Mutating a minibinder against archaeal adenylate kinase

Target sequence: MERSPLIMVFGISGVGKTTACLAYVDAHPNYLYDRASAILQKAHGIPVEALRIGPASSVIENQAVLPSAVRALRKAEPSRTILLDSHAVIDNDTVFVEVPLDIIMAIEPDGFILLEAAPATIKQRREEASRPRPQRSVAQIGDEAQAERKAVTSYAKALGKPLIIDAVSEPQYDLQPAIDRLSQRIMLRAFPK

Starting binder sequence: VEDELEPYIDEDGNYIYIRKRGGVFFRAIYDPDSGSLTIIVEFDDDADVDDDEVLEIIDEFRR

In silico complex, binder last:
């Protein structure tokens, strides 16, 4: 009506979120993919890994650029649906830093997808990524995933928007069923009877 | 205490489970061939369930 939907796609690092989103938009030209991490890196001129490890207050403050950047993208691409690859929880090597609800509200998402996988699978994927970062135990990854789920559930509840939680059980996970289901629910909420 | 509808099998062979609690609707879609589980959560305008209870219901679908 006024603009195409915005879908925020959440999931902790190593869940397969980027691969799934890129495969989907490659097959669906009316969808556009962007990453919150890329927006942050561009806006601040600092690698996102350096932004991640700052004090909690700085990590939160850095997120404040997202609403205006997303608004500009929606204005530039009004006919395309945006998949915004996001994290609700940022591990700054000391604590999990939750992105505040007021940032999510200002982004104005129409629906949420949370991708999850077994913590052991995530651990293996992170080890295979050849990234020079501190390793996390299966238990720590499980805690991170639970914090992500809690935050995303809280966002969806506060905004009254549909949430889909989907398991990434296969290496070739297909995002299309989740998007189809979510899009149907977004349409029902936009045109209540 | 909570509304739970009788589970059923959809036309694609998925097992469908539906719960309602305090203005929150849950639909779990289980594919027995792949073992994948999708959960859809929707909130009425007057939903009155705390976040921890929503998370507990989601966890119950994992069995």
């Amino acid at each position: 009506m006024e603009r195409s939907p915005l879908i925020m796609v959440f999931g902790i690092s190593g869940v397969g979120k980027t691969t799934a989103c890129l495969a989907y938009v490659d097959a669906h030209p009316n969808y556009l993919y962007d990453r919150a991490s890329a927006i942050l890196q561009k806006a601040h001129g600092i690698p996102v890994e350096a932004l991640r490890i700052g004090p909690a207050s700085s990590v939160i403050e850095n997120q404040a650029v997202l609403p205006s950047a997303v608004r500009a993208l929606r204005k530039a691409e009004p006919s395309r649906t945006i998949l915004l690859d996001s994290h609700a929880v940022i591990d700054n090597d000391t604590v999990f830093v939750e992105v505040p609800l007021d940032i999510i509200m200002a982004i104005e998402p129409d629906g949420f997808i949370l991708l999850e996988a077994a913590p052991a699978t995530i651990k293996q994927r992170r080890e295979e990524a050849s990234r020079p970062r501190p390793q996390r135990s299966v238990a720590q990854i499980g805690d991170e995933a639970q914090a992500e789920r809690k935050a995303v559930t809280s966002y969806a509840k506060a905004l009254g928007k549909p949430l889909i939680i989907d398991a990434v059980s296969e290496p070739q996970y297909d995002l299309q069923p989740a998007i189809d289901r979510l899009s149907q629910r977004i349409m029902l909420r936009a045109f209540p009877k | 205490v909570e509304d739970e509808l009788e589970p059923y099998i959809d036309e694609d062979g998925n097992y469908i489970y539906i719960r309602k609690r305090g203005g929150v609707f849950f639909r779990a879609i289980y594919d027995p061939d792949s073992g994948s589980l999708t959960i859809i959560v929707e909130f009425d305008d007057d939903a009155d369930v705390d976040d921890d209870e929503v998370l507990e219901i989601i966890d119950e679908f994992r069995r």

All structures and binding outcomes here are computed predictions, and none has been checked by experiment.

1. Binder Phe43 rests against target Ala156 and Lys157, with a backbone hydrogen bond to Arg189. Would a variant changing phenylalanine 43 to glutamine be preferred over the parent sequence? No, the parent is predicted to bind better. Gln43 hydrogen-bonds to the Lys157 backbone and reaches Gly160 but leaves Ala156 and Arg189. A polar amide probably replaces the ring's nonpolar surface poorly.

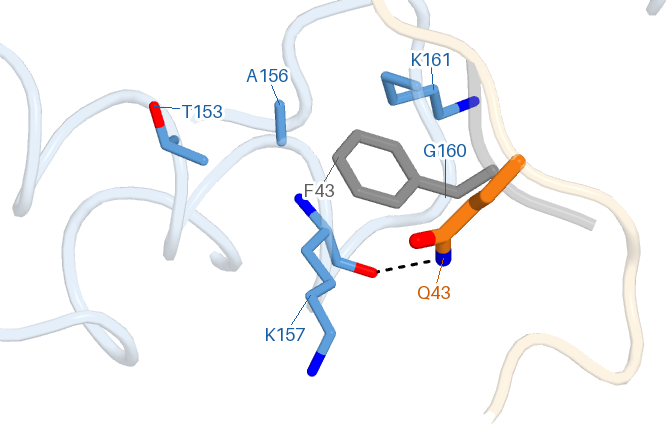
Phenylalanine 43 to glutamine near target Ala156, Lys157 and Gly160, with the old side chain gray, the new one orange and target residues blue. Throughout, dashed lines are the polar contacts of just the one model drawn; some don't hold up in repeat predictions, and the text doesn't count them.

2. Binder Leu55 lies against Arg149, Lys150 and Thr153 on a target helix. How does mutating leucine 55 to lysine affect the predicted favourability of binding? It goes down. Lys55 only grazes target Gln146. Leucine likely suits the hydrocarbon stems of Arg149 and Lys150, whose charged tips would repel lysine.

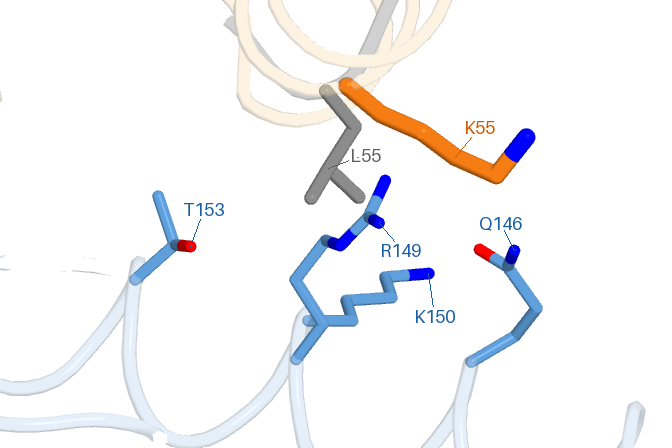
Leucine 55 to lysine, with target Gln146, Arg149, Lys150 and Thr153.

3. Binder Val41 pairs backbone to backbone with target Leu163, and binder Asp59 forms a salt bridge with target Arg149. Does mutating valine 41 to isoleucine and aspartate 59 to glutamate retain, exceed or fall short of the parent's predicted binding? It retains it. Both interactions survive these conservative changes. Ile41 adds side-chain contact with Leu163, while binder Glu42 loses touch with target Pro162.

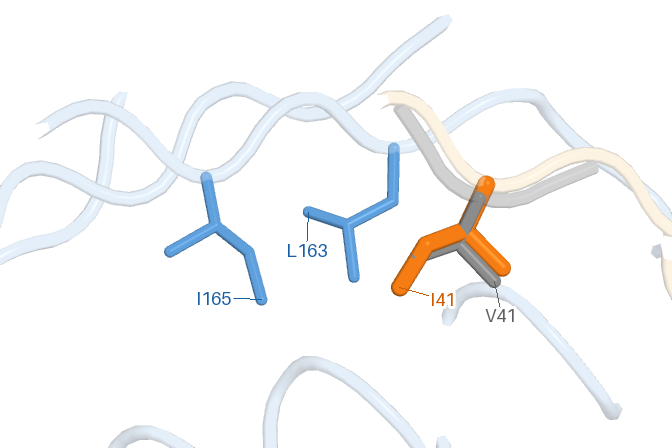
Valine 41 to isoleucine, with target Leu163 and Ile165.

4. Binder Asp45, in a loop, forms a salt bridge with target Arg189, as Asp59 does with Arg149. Does mutating aspartate 45 to proline and aspartate 59 to glutamate make the binder stick better? No, predicted binding stays roughly where it was. Glu59 keeps its bridge, while Pro45 has no lasting contact, suggesting the loop's bridge is dispensable.

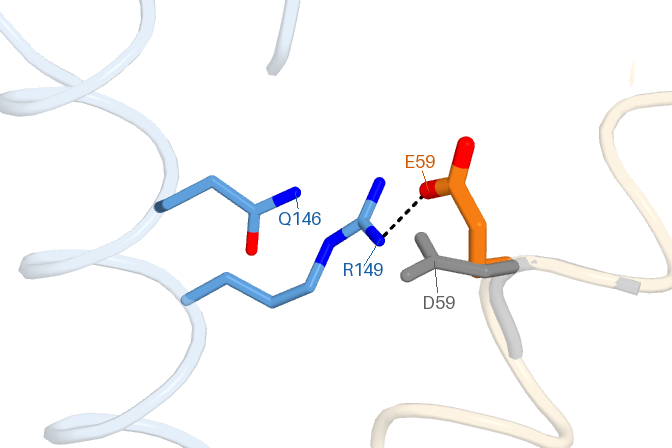
Aspartate 59 to glutamate, with target Gln146 and Arg149.

5. Binder Asp51 hydrogen-bonds to target Ser154 and bridges to Lys157, while binder Ile58 sits against target Arg149 and Ile165. Does mutating aspartate 51 to asparagine and isoleucine 58 to tryptophan strengthen the hold? No, predicted binding gets far weaker. No reliable bound arrangement emerges, so the new contacts are unknown. The lost charge, crowding by tryptophan, or both could be responsible.

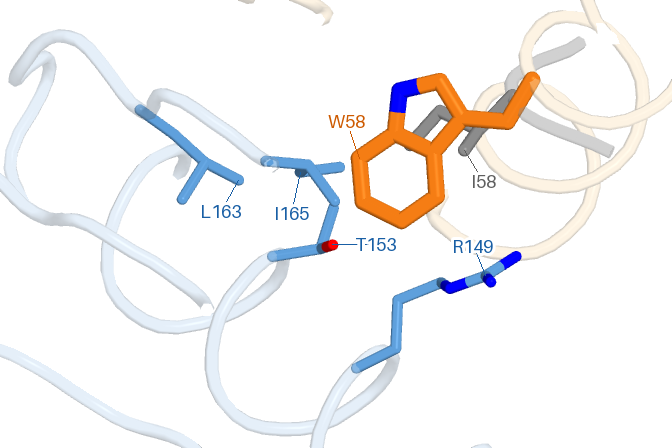
Isoleucine 58 to tryptophan, with target Arg149, Thr153, Leu163 and Ile165.

6. Binder Phe43 covers target Ala156 and Lys157, and the backbone of binder Val49 hydrogen-bonds to that lysine. With phenylalanine 43 to leucine and valine 49 to isoleucine, is predicted binding tightened or loosened? Greatly loosened, by the look of it. The complex cannot be modelled with confidence. Losing the ring is a plausible cause, though the mutations are not separated.

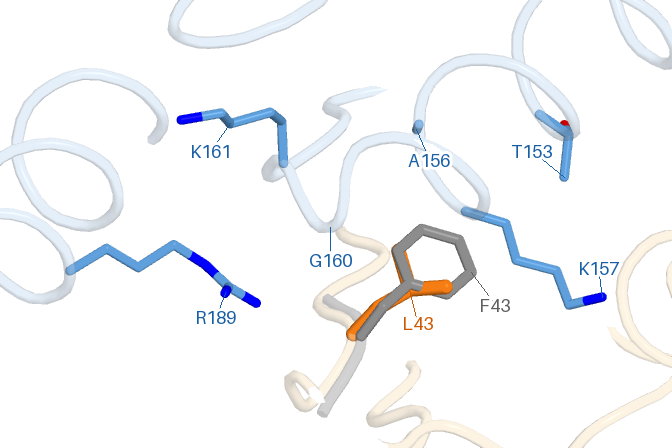
Phenylalanine 43 to leucine, with target residues including Ala156, Lys157 and Arg189.

7. Binder Arg27 lies near the like charge of target Arg185, and binder Ile58 touches target Arg149 and Ile165. Would a variant changing arginine 27 to lysine and isoleucine 58 to lysine be preferred? No, the parent is predicted to bind far better. Lys27 makes no lasting contact. Lys58 bridges to target Glu116 but leaves Ile165 and puts positive charge beside Arg149. Binder Phe25 gains contact with Arg185, yet Asp45 and Asp51 lose their bridges and Leu55 leaves target Thr153. The new charge may displace the binder's helix.

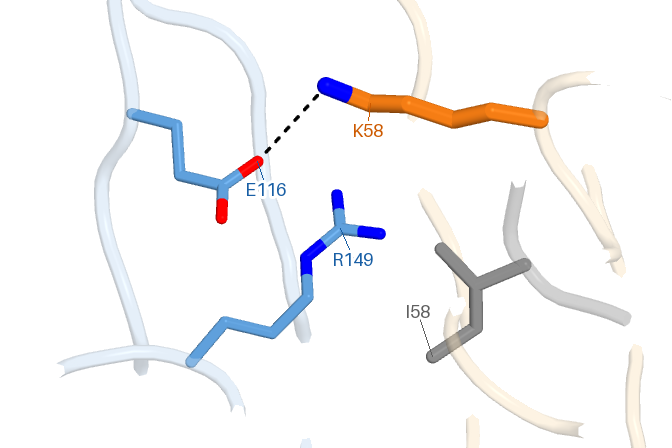
Isoleucine 58 to lysine, with the old binder overlaid on the new pose beside target Glu116 and Arg149.

8. Binder Arg62, near the end of the helix, only brushes target Arg149 and Ala167. How does mutating arginine 62 to glutamine affect the predicted favourability of binding? It goes up. Gln62 hydrogen-bonds to Arg149, so a neutral partner probably replaces a repulsive one. This variant becomes the parent sequence.

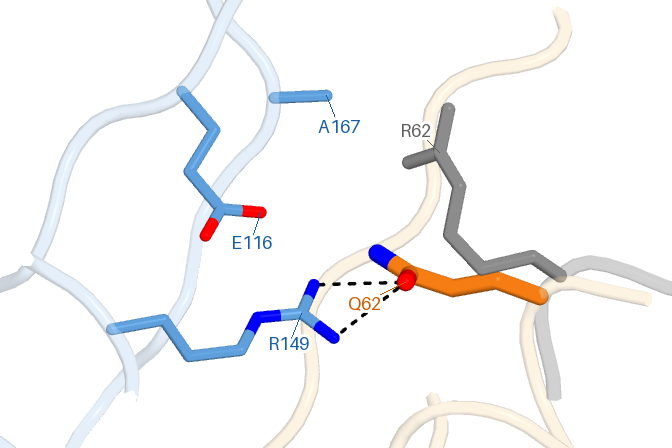
Arginine 62 to glutamine, with target Glu116, Arg149 and Ala167.

9. Binder Glu42 touches target Pro162 and bridges to Arg185, while binder Asp51 engages target Ser154 and Lys157. Does mutating glutamate 42 to valine and aspartate 51 to glutamine retain, exceed or fall short of the parent's predicted binding? It falls short. Val42 still touches Arg185, and Gln51 touches Ser154 and hydrogen-bonds to the backbone of target Lys150. Both salt bridges are gone, however, and either loss could explain the decline.

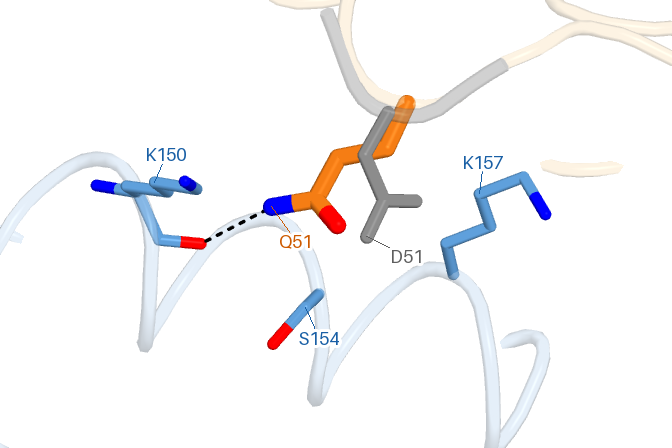
Aspartate 51 to glutamine, with target Lys150, Ser154 and Lys157.

10. Binder Phe25 sits in a strand with no persistent target contact. Does mutating phenylalanine 25 to histidine make the binder stick better? No, predicted binding is about the same. His25 also stays clear of the target, which probably explains the tolerance.

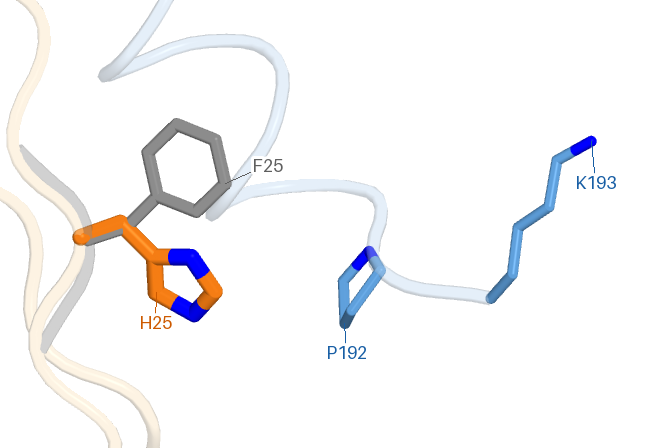
Phenylalanine 25 to histidine, with target Pro192 and Lys193.

11. Binder Val41 pairs with the backbone of target Leu163, and binder Phe43 covers target Ala156 and Lys157. Does mutating valine 41 to leucine and phenylalanine 43 to leucine strengthen the hold? No, predicted binding gets far weaker. Leu41 keeps the pairing and adds side-chain contact, and Leu43 touches both old partners plus Gly160, though binder Val54 leaves target Thr153. These contacts hardly explain so large a drop. Every variant lacking Phe43 has fared worse, hinting that its ring matters.

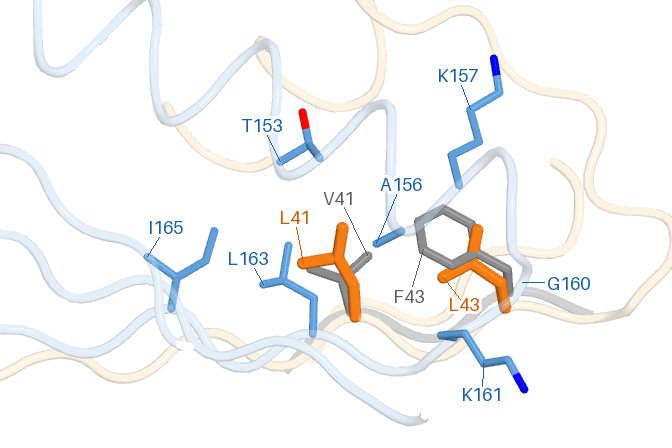
Valine 41 to leucine and phenylalanine 43 to leucine, with target residues including Ala156, Lys157 and Leu163.

12. Binder Asp59 bridges to target Arg149. With aspartate 59 to glutamate alone, is predicted binding tightened or loosened? Seemingly neither. This time Glu59 hydrogen-bonds to target Gln146 instead, and binder Asp51 sits less closely against target Ser154. Either acid appears acceptable at position 59, with or without the bridge.

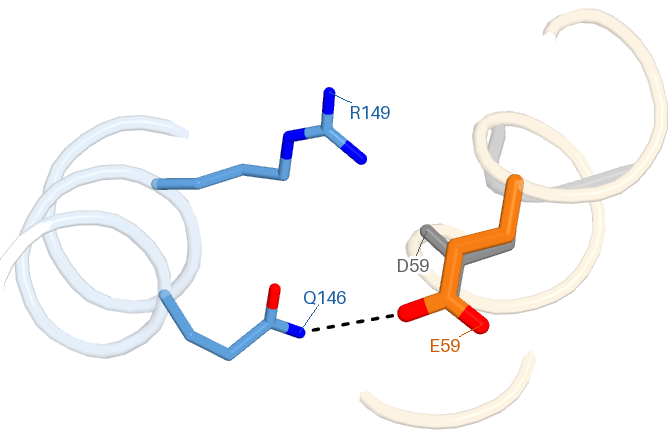
Aspartate 59 to glutamate, with target Gln146 and Arg149.

13. Binder Ile39 pairs backbone to backbone with target Ile165. Would a variant changing isoleucine 39 to tyrosine be preferred? No, the parent is predicted to bind better. The pairing survives, but binder Ile58 replaces Val54 against target Thr153, and binder Val41 gains contact with target Leu163. The bulky ring may shift how the binder's helix sits.

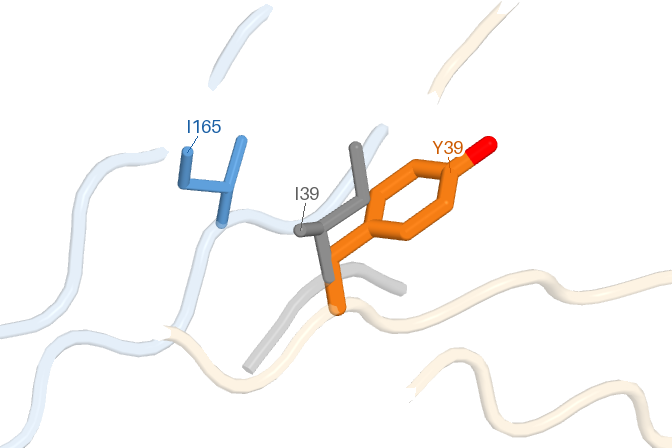
Isoleucine 39 to tyrosine, with target Ile165.

14. Binder Leu37 shares a backbone hydrogen bond with target Ala167, while binder Ala47, in a loop, has no lasting contact. How does mutating leucine 37 to valine and alanine 47 to proline affect the predicted favourability of binding? It goes up. Pro47 rests against target Lys157, although Val37 loses the hydrogen bond and only skims the target strand, and binder Asp59 loses its bridge. Proline may stiffen the loop and valine suits strands, but neither can be credited alone. Both enter the parent sequence.

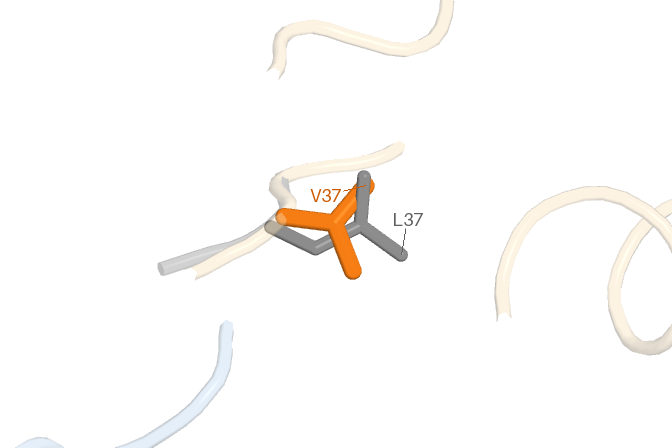
Leucine 37 to valine, with no target residue close enough to draw.

15. Binder Pro7 and Tyr17 lie in strands and make no persistent target contact. Does mutating proline 7 to lysine and tyrosine 17 to glutamate retain, exceed or fall short of the parent's predicted binding? It exceeds it. Neither new residue engages the target, so contacts do not explain the gain. An effect on the binder's own sheet is possible. Both mutations are kept.

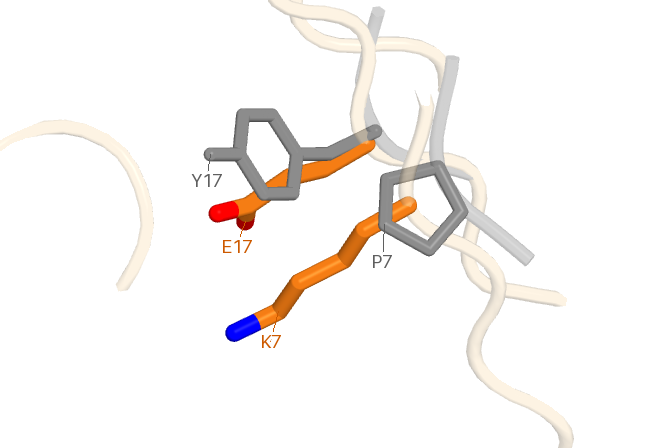
Proline 7 to lysine and tyrosine 17 to glutamate, with no target residue close enough to draw.

The best design carries Lys7, Glu17, Val37, Pro47 and Gln62. It is predicted to bind far better than the starting binder, through a confidently modelled interface that again includes the Asp59 bridge.

Final binder sequence: VEDELEKYIDEDGNYIEIRKRGGVFFRAIYDPDSGSVTIIVEFDDDPDVDDDEVLEIIDEFQR

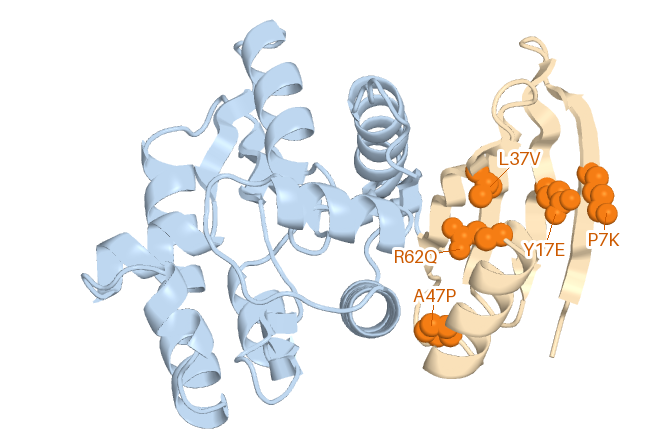
The final complex, with the target pale blue, the binder pale orange and the mutated side chains as orange spheres.

The predictions favor a binder strand that extends the target's sheet, with the backbones of Ile39 and Val41 bonded to target Ile165 and Leu163. Isoleucine suits position 39, and 41 appears to accept valine or isoleucine. Alongside, binder Thr38 hydrogen-bonds to target Asp166, and binder Ile40 lies against target Ile164 and Arg181, though neither is tested.

Against the target's positively charged helix, the predictions favor nonpolar binder residues, notably Phe43 and Leu55, accompanied by Val54, Ile58 and Pro47. Around them belong acids or neutral hydrogen-bonding partners: an acid at 59 and Gln62 near target Arg149 and, on evidence from paired mutations only, Asp51 facing Lys157 and Glu42 facing Arg185. They argue against positive charge near Arg149, replacing Phe43, tyrosine at 39 and, less certainly, tryptophan at 58.